# Design review: a nanobody against an Ig-like domain-containing protein

The target was an Ig-like domain-containing protein from Entelegynae.

Target sequence: MPELWAVAGRRASLPCNLSEPDDSVTLILWYKGETKAPIYTLDARKGTLEKARHFPSTELGARANFVMSNDPPTLELNPVYAEDDGVYKCRTEFKRSRTLTQLVRLHVIGKFSLFLMCCTNGFSAFQITEE

Starting nanobody, numbered sequentially like the target: QVQLQQSGGGLVQAGGSLRLSCAASGRMAIFIRMGWFRQAPGKEREFVGGINFVRGSTTYADSVRGRFTISRDDAKATVYLQMNSLKPEDTAVYYCATLAVLLDSDGNSNEEIWGQGTQVTVSS

Folding the sequences together gives this model.
């Protein structure tokens, strides 16, 4: 399972690769952990992908946006919080092709944790504070 | 970019010792973990040991536990692998690698960075 690390208070970019160039995406569903309800839905069943409807969960709200123009497309969390730490699943449904499922483990580096910064004058401990 | 420069390998008799160095340089980054790996001819690359900078802990493969020790010199941005009681089966090319987070604008990039490798040869 791919792993990503993000600093709390900054932007995290969770990839979802859409590798069916000759087919149409109908739905993209994002899940966190073992929850049954998606945390983000992109609904393209009634049109083109550019006109798809985006439905973030109330928990994510305006800080979540799925960006189709990135390569690969990404779920952007800005800002990311410590409680966003976890396993994410991207489920992609197509018109004709089999559903794709992709996992990513997001690690969130907390705002009061000490981290090892390199490389100006060696390794130095650094505490990230709220920005 | 962040770069890892290795040194300290060579030829040694069985039962001997060597210390490998892995010096980091380049742009500023948050280091998550650094590991030592080795690859003998005709074999898959294997984990030797590592240091987790977030937790402050070290781990070792069973084949080297008690013989190898990881340490660091923060002023020199260098991680060491002290190898004691060396055996012919420890003969390999040794690599250091790190997982680093590079900060840009309001985002970040996760980078896996590898040293160039150093040959360790243990004669019987």
């Amino acid at each position: 399972m791919p792993e990503l690390w993000a600093v709390a208070g900054r932007r995290a970019s969770l990839p979802c690769n859409l590798s069916e160039p000759d087919d149409s995406v109908t739905l993209i569903l994002w899940y966190k952990g073992e929850t049954k309800a998606p945390i983000y839905t992109l609904d393209a069943r009634k049109g083109t992908l550019e006109k798809a409807r985006h439905f973030p969960s109330t928990e994510l709200g305006a800080r979540a946006n799925f960006v189709m123009s990135n390569d690969p497309p990404t779920l952007e969390l800005n800002p990311v919080y410590a409680e966003d730490d976890g396993v994410y699943k991207c489920r992609t449904e197509f018109k004709r092709s089999r559903t794709l499922t992709q996992l990513v483990r997001l690690h969130v580096i907390g705002k009061f944790s000490l981290f090892l910064m390199c490389c100006t004058n060696g390794f130095s401990a650094f505490q990230i504070t709220e920005e | 970019q962040v770069q890892l420069q290795q040194s300290g390998g060579g030829l040694v008799q069985a039962g001997g010792s060597l210390r490998l160095s892995c010096a980091a340089s380049g742009r500023m980054a948050i280091f998550i973990r650094m590991g030592w790996f080795r690859q003998a001819p005709g074999k898959e690359r294997e984990f030797v040991g590592g240091i987790n900078f977030v937790r402050g802990s070290t781990t070792y493969a069973d084949s080297v536990r008690g013989r190898f020790t990881i340490s660091r010199d923060d002023a020199k941005a260098t991680v060491y692998l002290q190898m004691n009681s060396l055996k012919p089966e420890d003969t390999a090319v040794y690599y250091c690698a790190t997982l680093a987070v590079l900060l840009d604008s309001d985002g970040n990039s996760n980078e896996e960075i590898w040293g160039q490798g150093t040959q360790v040869t243990v004669s019987s």

All structures and binding effects described here came from computation, not measurement.

## CDR1 and its neighbouring loops

The first variant combined I30V and L99R. Binder I30 had rested against target F115 and M117, while L99 in CDR3 had grazed target W5. The predicted effect was affinity-reducing, and the starting design remained the template. No reliable pose emerged to show which mutation was responsible.

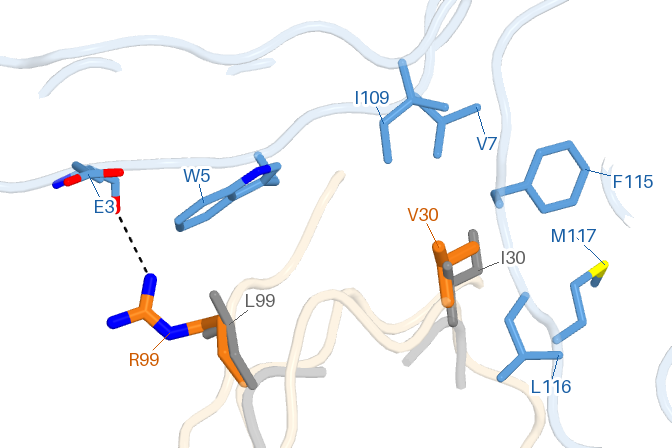
I30V and L99R near target W5, F115 and M117, with old side chains gray, new ones orange and target residues blue. The close-ups each come from a single predicted structure, whose polar contacts are dashed; some don't hold up in repeat predictions, and the text doesn't count them.

Next came A29S and I30Y. Binder A29 had shared a backbone hydrogen bond with target C118, beside the contacts of I30 with target F115 and M117. I'd call the pair a heavy loser for predicted binding. The binder could not be placed with confidence; tyrosine may have been too bulky, though the serine was not tested separately.

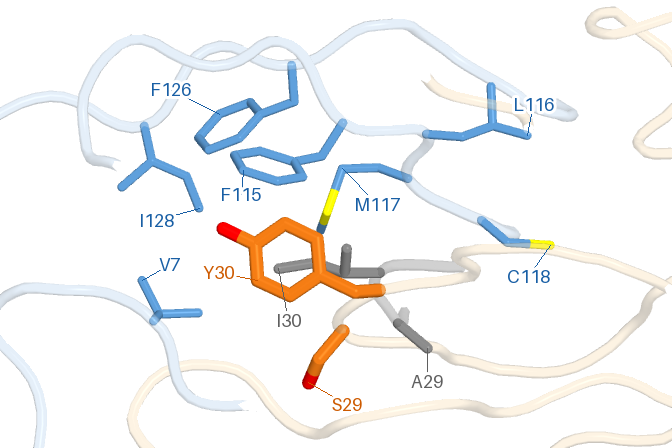
I30Y and A29S, overlaid on the template's pose, near target F115, M117 and C118.

I32T and R33I replaced a binder isoleucine lying against target W5 and an arginine just reaching target E3. Modelled binding worsened sharply. The new contacts were unresolved, but less nonpolar surface against the tryptophan and loss of a positive charge near the glutamate were both plausible costs.

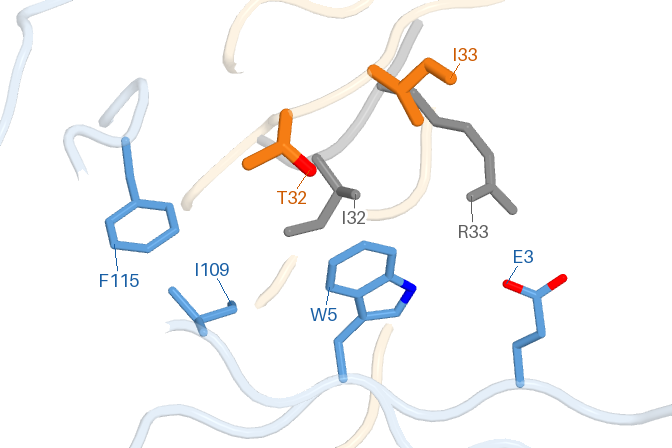
I32T and R33I, overlaid on the template's pose, near target E3 and W5.

A29E, F53W and S105L changed all three binder loops. A29 had bonded to the backbone of target C118, F53 had leaned on target L116, and S105 had brushed target R10. The set was predicted to be strongly affinity-reducing and gave no dependable structure. An acid or a larger ring may have fitted poorly along this largely nonpolar stretch of the target.

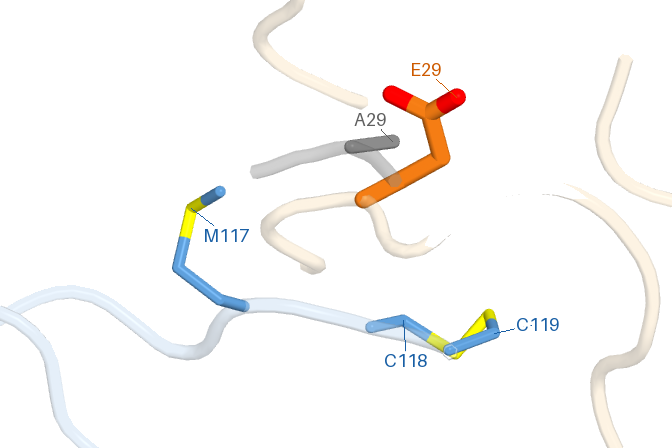
A29E, overlaid on the template's pose, beside target M117, C118 and C119.

## CDR3 along target W5 to R11

M34V was paired with N108D. Binder M34 had made no consistent target contact, while N108 had touched target A6 and hydrogen-bonded to the backbone of target R11. I'd call this a big winner for predicted binding, and it became the template.

D108 lay against target R10 and formed a salt bridge with it, while V34 stayed out of contact. Binder V101 gained contact with target W5. Lost were the contacts of binder F31 with target C119 and binder V79 with target F123, and the backbone hydrogen bond from binder D104 to target R10. The new charge pair was the likeliest benefit, although V34 might have helped indirectly by shifting CDR1.

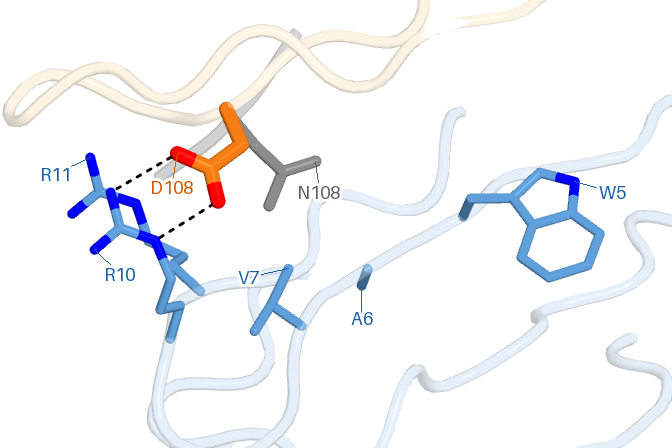
N108D among target A6, R10 and R11.

The following variant carried R55N and V101L. Binder R55 had no lasting partner on the target, and V101 had sat against target W5. Computed binding worsened, so neither mutation was kept. L101 still met target W5 and also reached A6, so the contacts did not explain the decline.

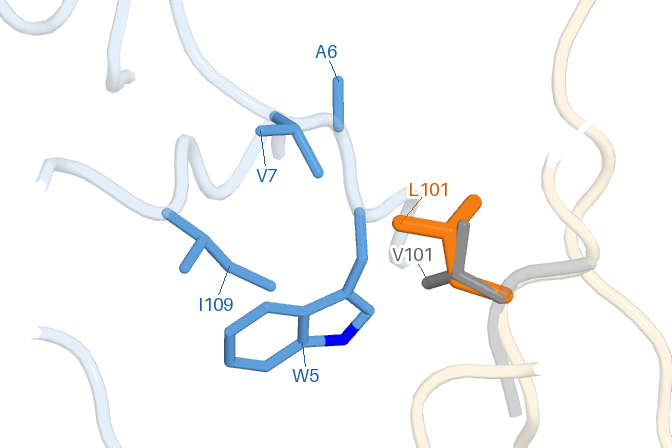
V101L beside target W5 and A6.

## CDR1 at the hydrophobic patch and CDR3 at target R10

M28L, I30R and L103V came together. Binder M28 had contacted target M117, I30 had contacted target F115 and M117, and L103 had skimmed target V7, R10 and M117. The prediction was strongly affinity-reducing, with no trustworthy pose. A long, charged arginine among nonpolar side chains was a reasonable suspect, but it was not isolated.

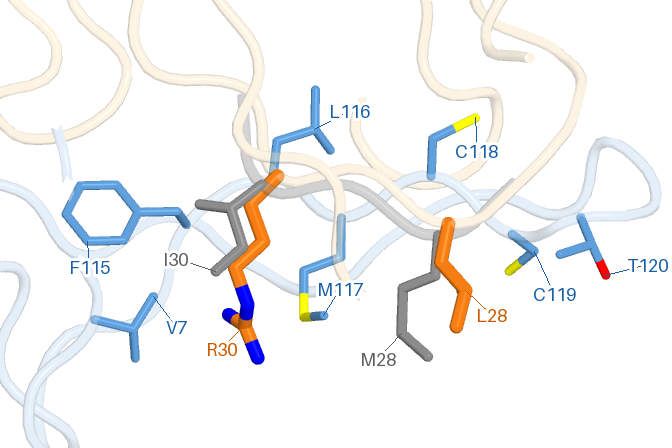
I30R and M28L, overlaid on the template's pose, near target F115 and M117.

G26A, I32D and F53I altered a binder glycine lightly touching target C119, the isoleucine on target W5 and the phenylalanine on target L116. I'd call the combination a major loser for modelled binding. Its geometry stayed uncertain. Aspartate would be a poor substitute for a hydrocarbon against a tryptophan ring, and removing the binder's aromatic ring may have added to the cost.

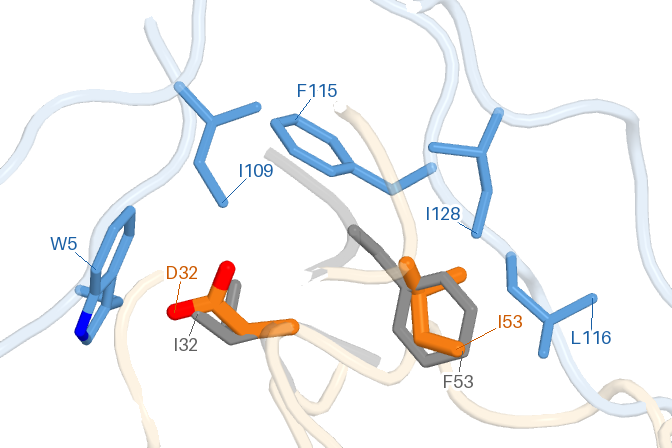
I32D and F53I, overlaid on the template's pose, near target W5, I109 and L116.

R33E and D108N changed two binder charges. R33 had made glancing contact with target E3 and W5, and D108 had held the salt bridge to target R10. Predicted binding fell steeply, and no convincing pose was found. Asparagine could not preserve the charge pair, and E33 may have repelled target E3, so the result did not measure the worth of D108 alone.

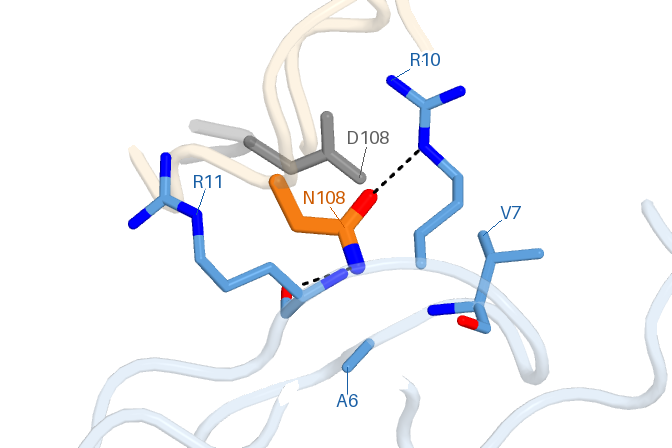
D108N near target R10 and R11.

I30V returned, this time with F31L and D104G. Binder I30 had rested on target F115 and M117. F31 had contacted target C118 and shared a backbone hydrogen bond with target L116, while D104 had only grazed target R10. The set was predicted to be affinity-enhancing, and all three mutations entered the template.

V30 lightly touched target V7, I109, F115 and L116, and L31 brushed target F115. G104 made a backbone hydrogen bond to target R10. Binder I32 gained contact with target I109, and binder F53 with target F115. Smaller CDR1 side chains may have let these neighbours settle closer, while glycine may have freed the CDR3 backbone to reach the arginine. No single mutation could be credited, but valine at position 30 was evidently acceptable in this setting.

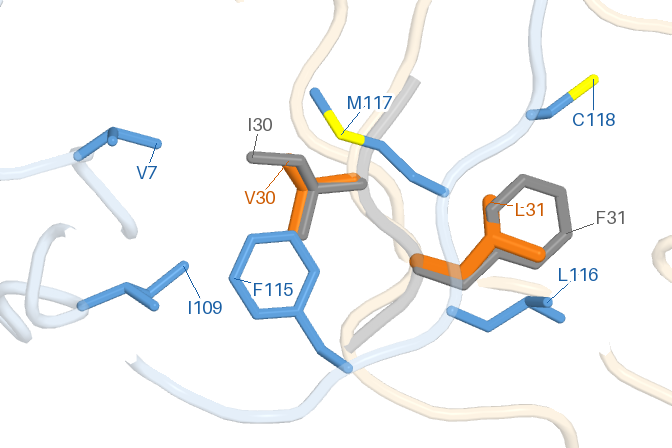
I30V and F31L near target V7, I109, F115 and L116.

## The interface rim

G56N and E112Y changed two binder positions without steady target contacts. I'd call them neutral for predicted binding, and the template stayed as it was. Neither new side chain engaged the target, which probably explained the tolerance.

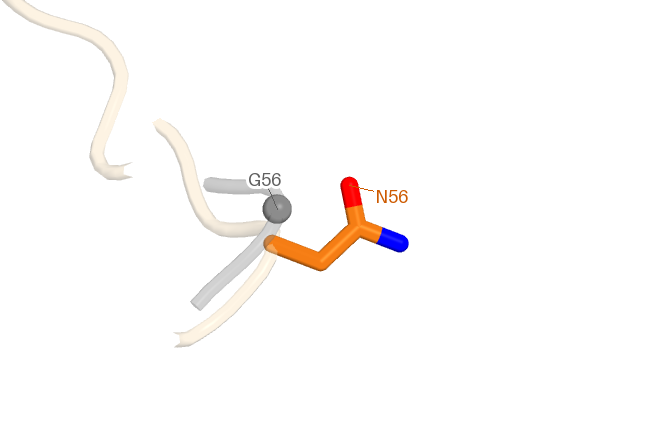
G56N, with no target residue close enough to be drawn.

G56N was then combined with M28A and L102I. Of the three original binder residues, only M28 had a regular partner, target M117. Computed binding held, and the mutations were not carried forward. A28 kept faint contact with target M117, C118 and C119, while N56 and I102 made no steady contact. The long methionine side chain therefore appeared dispensable.

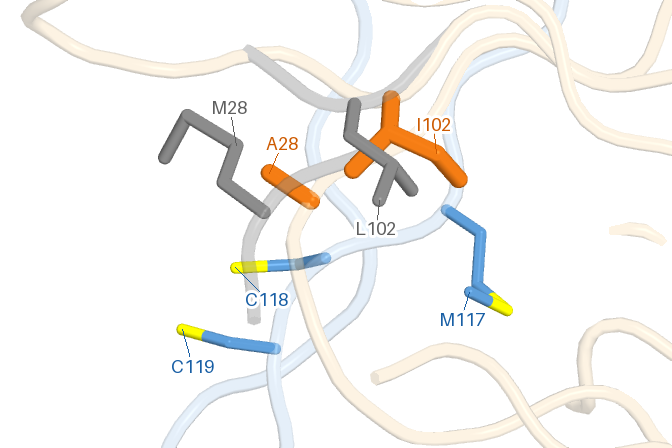
M28A and L102I, shown with target M117, C118 and C119.

## Around target W5 and F115

G26L, V30W and N110F each enlarged a binder residue. G26 had skimmed target C118, C119 and T120, and V30 had lightly met target V7, I109, F115 and L116. N110 had lain against target W5 and hydrogen-bonded to its backbone. The modelled effect was strongly affinity-reducing, and the binding mode was unclear. Crowding in CDR1 was plausible, and a phenylalanine side chain could not supply the asparagine's hydrogen bond.

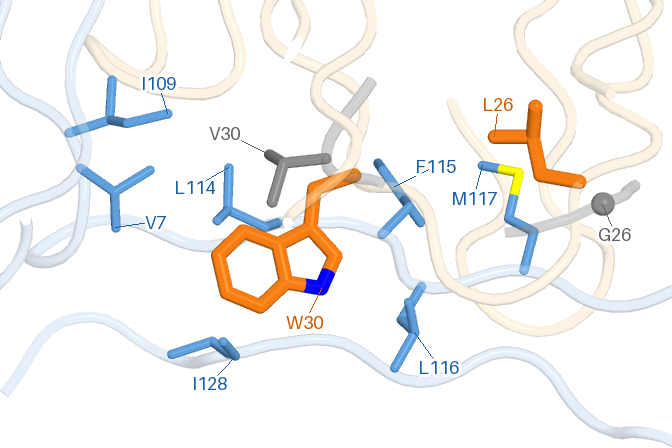
V30W and G26L, shown with target V7, I109, F115 and M117.

Another variant carried A29D, D106P and N110D. Binder A29 had brushed target L116 and M117, D106 had made a backbone hydrogen bond to target R11, and N110 had bonded to the backbone of target W5. I'd call this a severe loser for expected binding. Without a credible pose, the reasons remained conjecture. Proline restricts the backbone and lacks an amide hydrogen, and aspartate cannot donate a side-chain hydrogen bond as asparagine can.

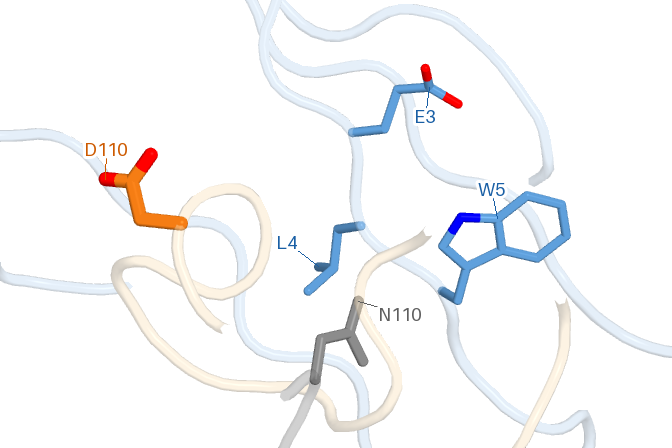
N110D, overlaid on the template's pose, beside target E3, L4 and W5.

G26A, R33Q and F53L followed. Binder G26 had marginal contact with target C118 through T120, R33 had grazed target W5, and F53 had pressed against target F115. Predicted binding worsened greatly, and the template was retained. The new contacts could not be established, but losing the aromatic pairing or the arginine's charge may have mattered.

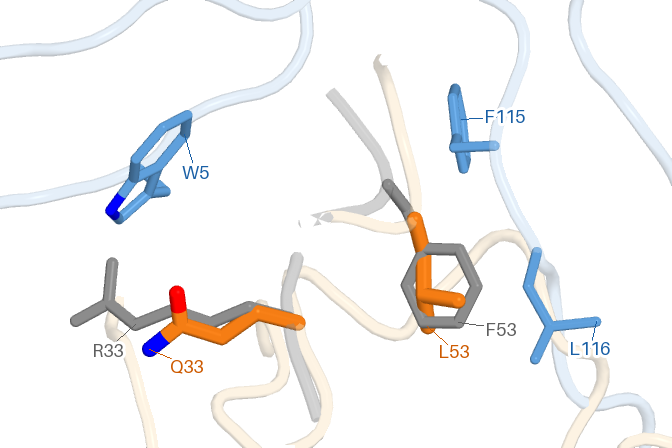
R33Q and F53L, overlaid on the template's pose, near target W5, F115 and L116.

## The whole interface

The best design carried I30V, F31L, M34V, D104G and N108D. It was predicted to bind far better than the starting nanobody, with moderate confidence in the modelled interface.

Final sequence: QVQLQQSGGGLVQAGGSLRLSCAASGRMAVLIRVGWFRQAPGKEREFVGGINFVRGSTTYADSVRGRFTISRDDAKATVYLQMNSLKPEDTAVYYCATLAVLLGSDGDSNEEIWGQGTQVTVSS

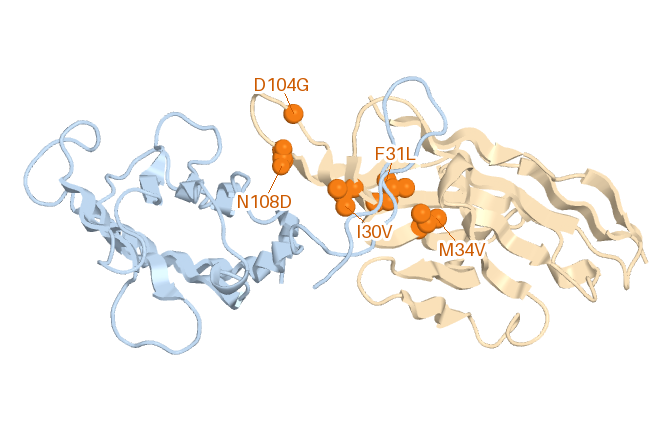
The final complex, with the target pale blue, the binder pale orange and side chains that differ from the start as orange spheres.

The predictions favored nonpolar cover for target W5, supplied by binder I32, V54, L99 and V101, with I32 also reaching target I109 and an aromatic F53 meeting target F115. At target R10 they favored an acidic D108, a nonpolar L103 and a backbone hydrogen bond from a flexible G104. Hydrogen bonds from the binder's D106 backbone to target R11, and from its neutral N110 amide to the backbone of target W5, completed the polar contacts. Modest aliphatic side chains suited binder positions 30 and 31, while positions 28, 56, 102 and 112 tolerated the substitutions tried.

Because every variant combined mutations, the cautions were inferences. The predictions argued against bulky or charged residues at binder position 30, polar ones at 32, and replacing G26, A29, R33, F53 or N110.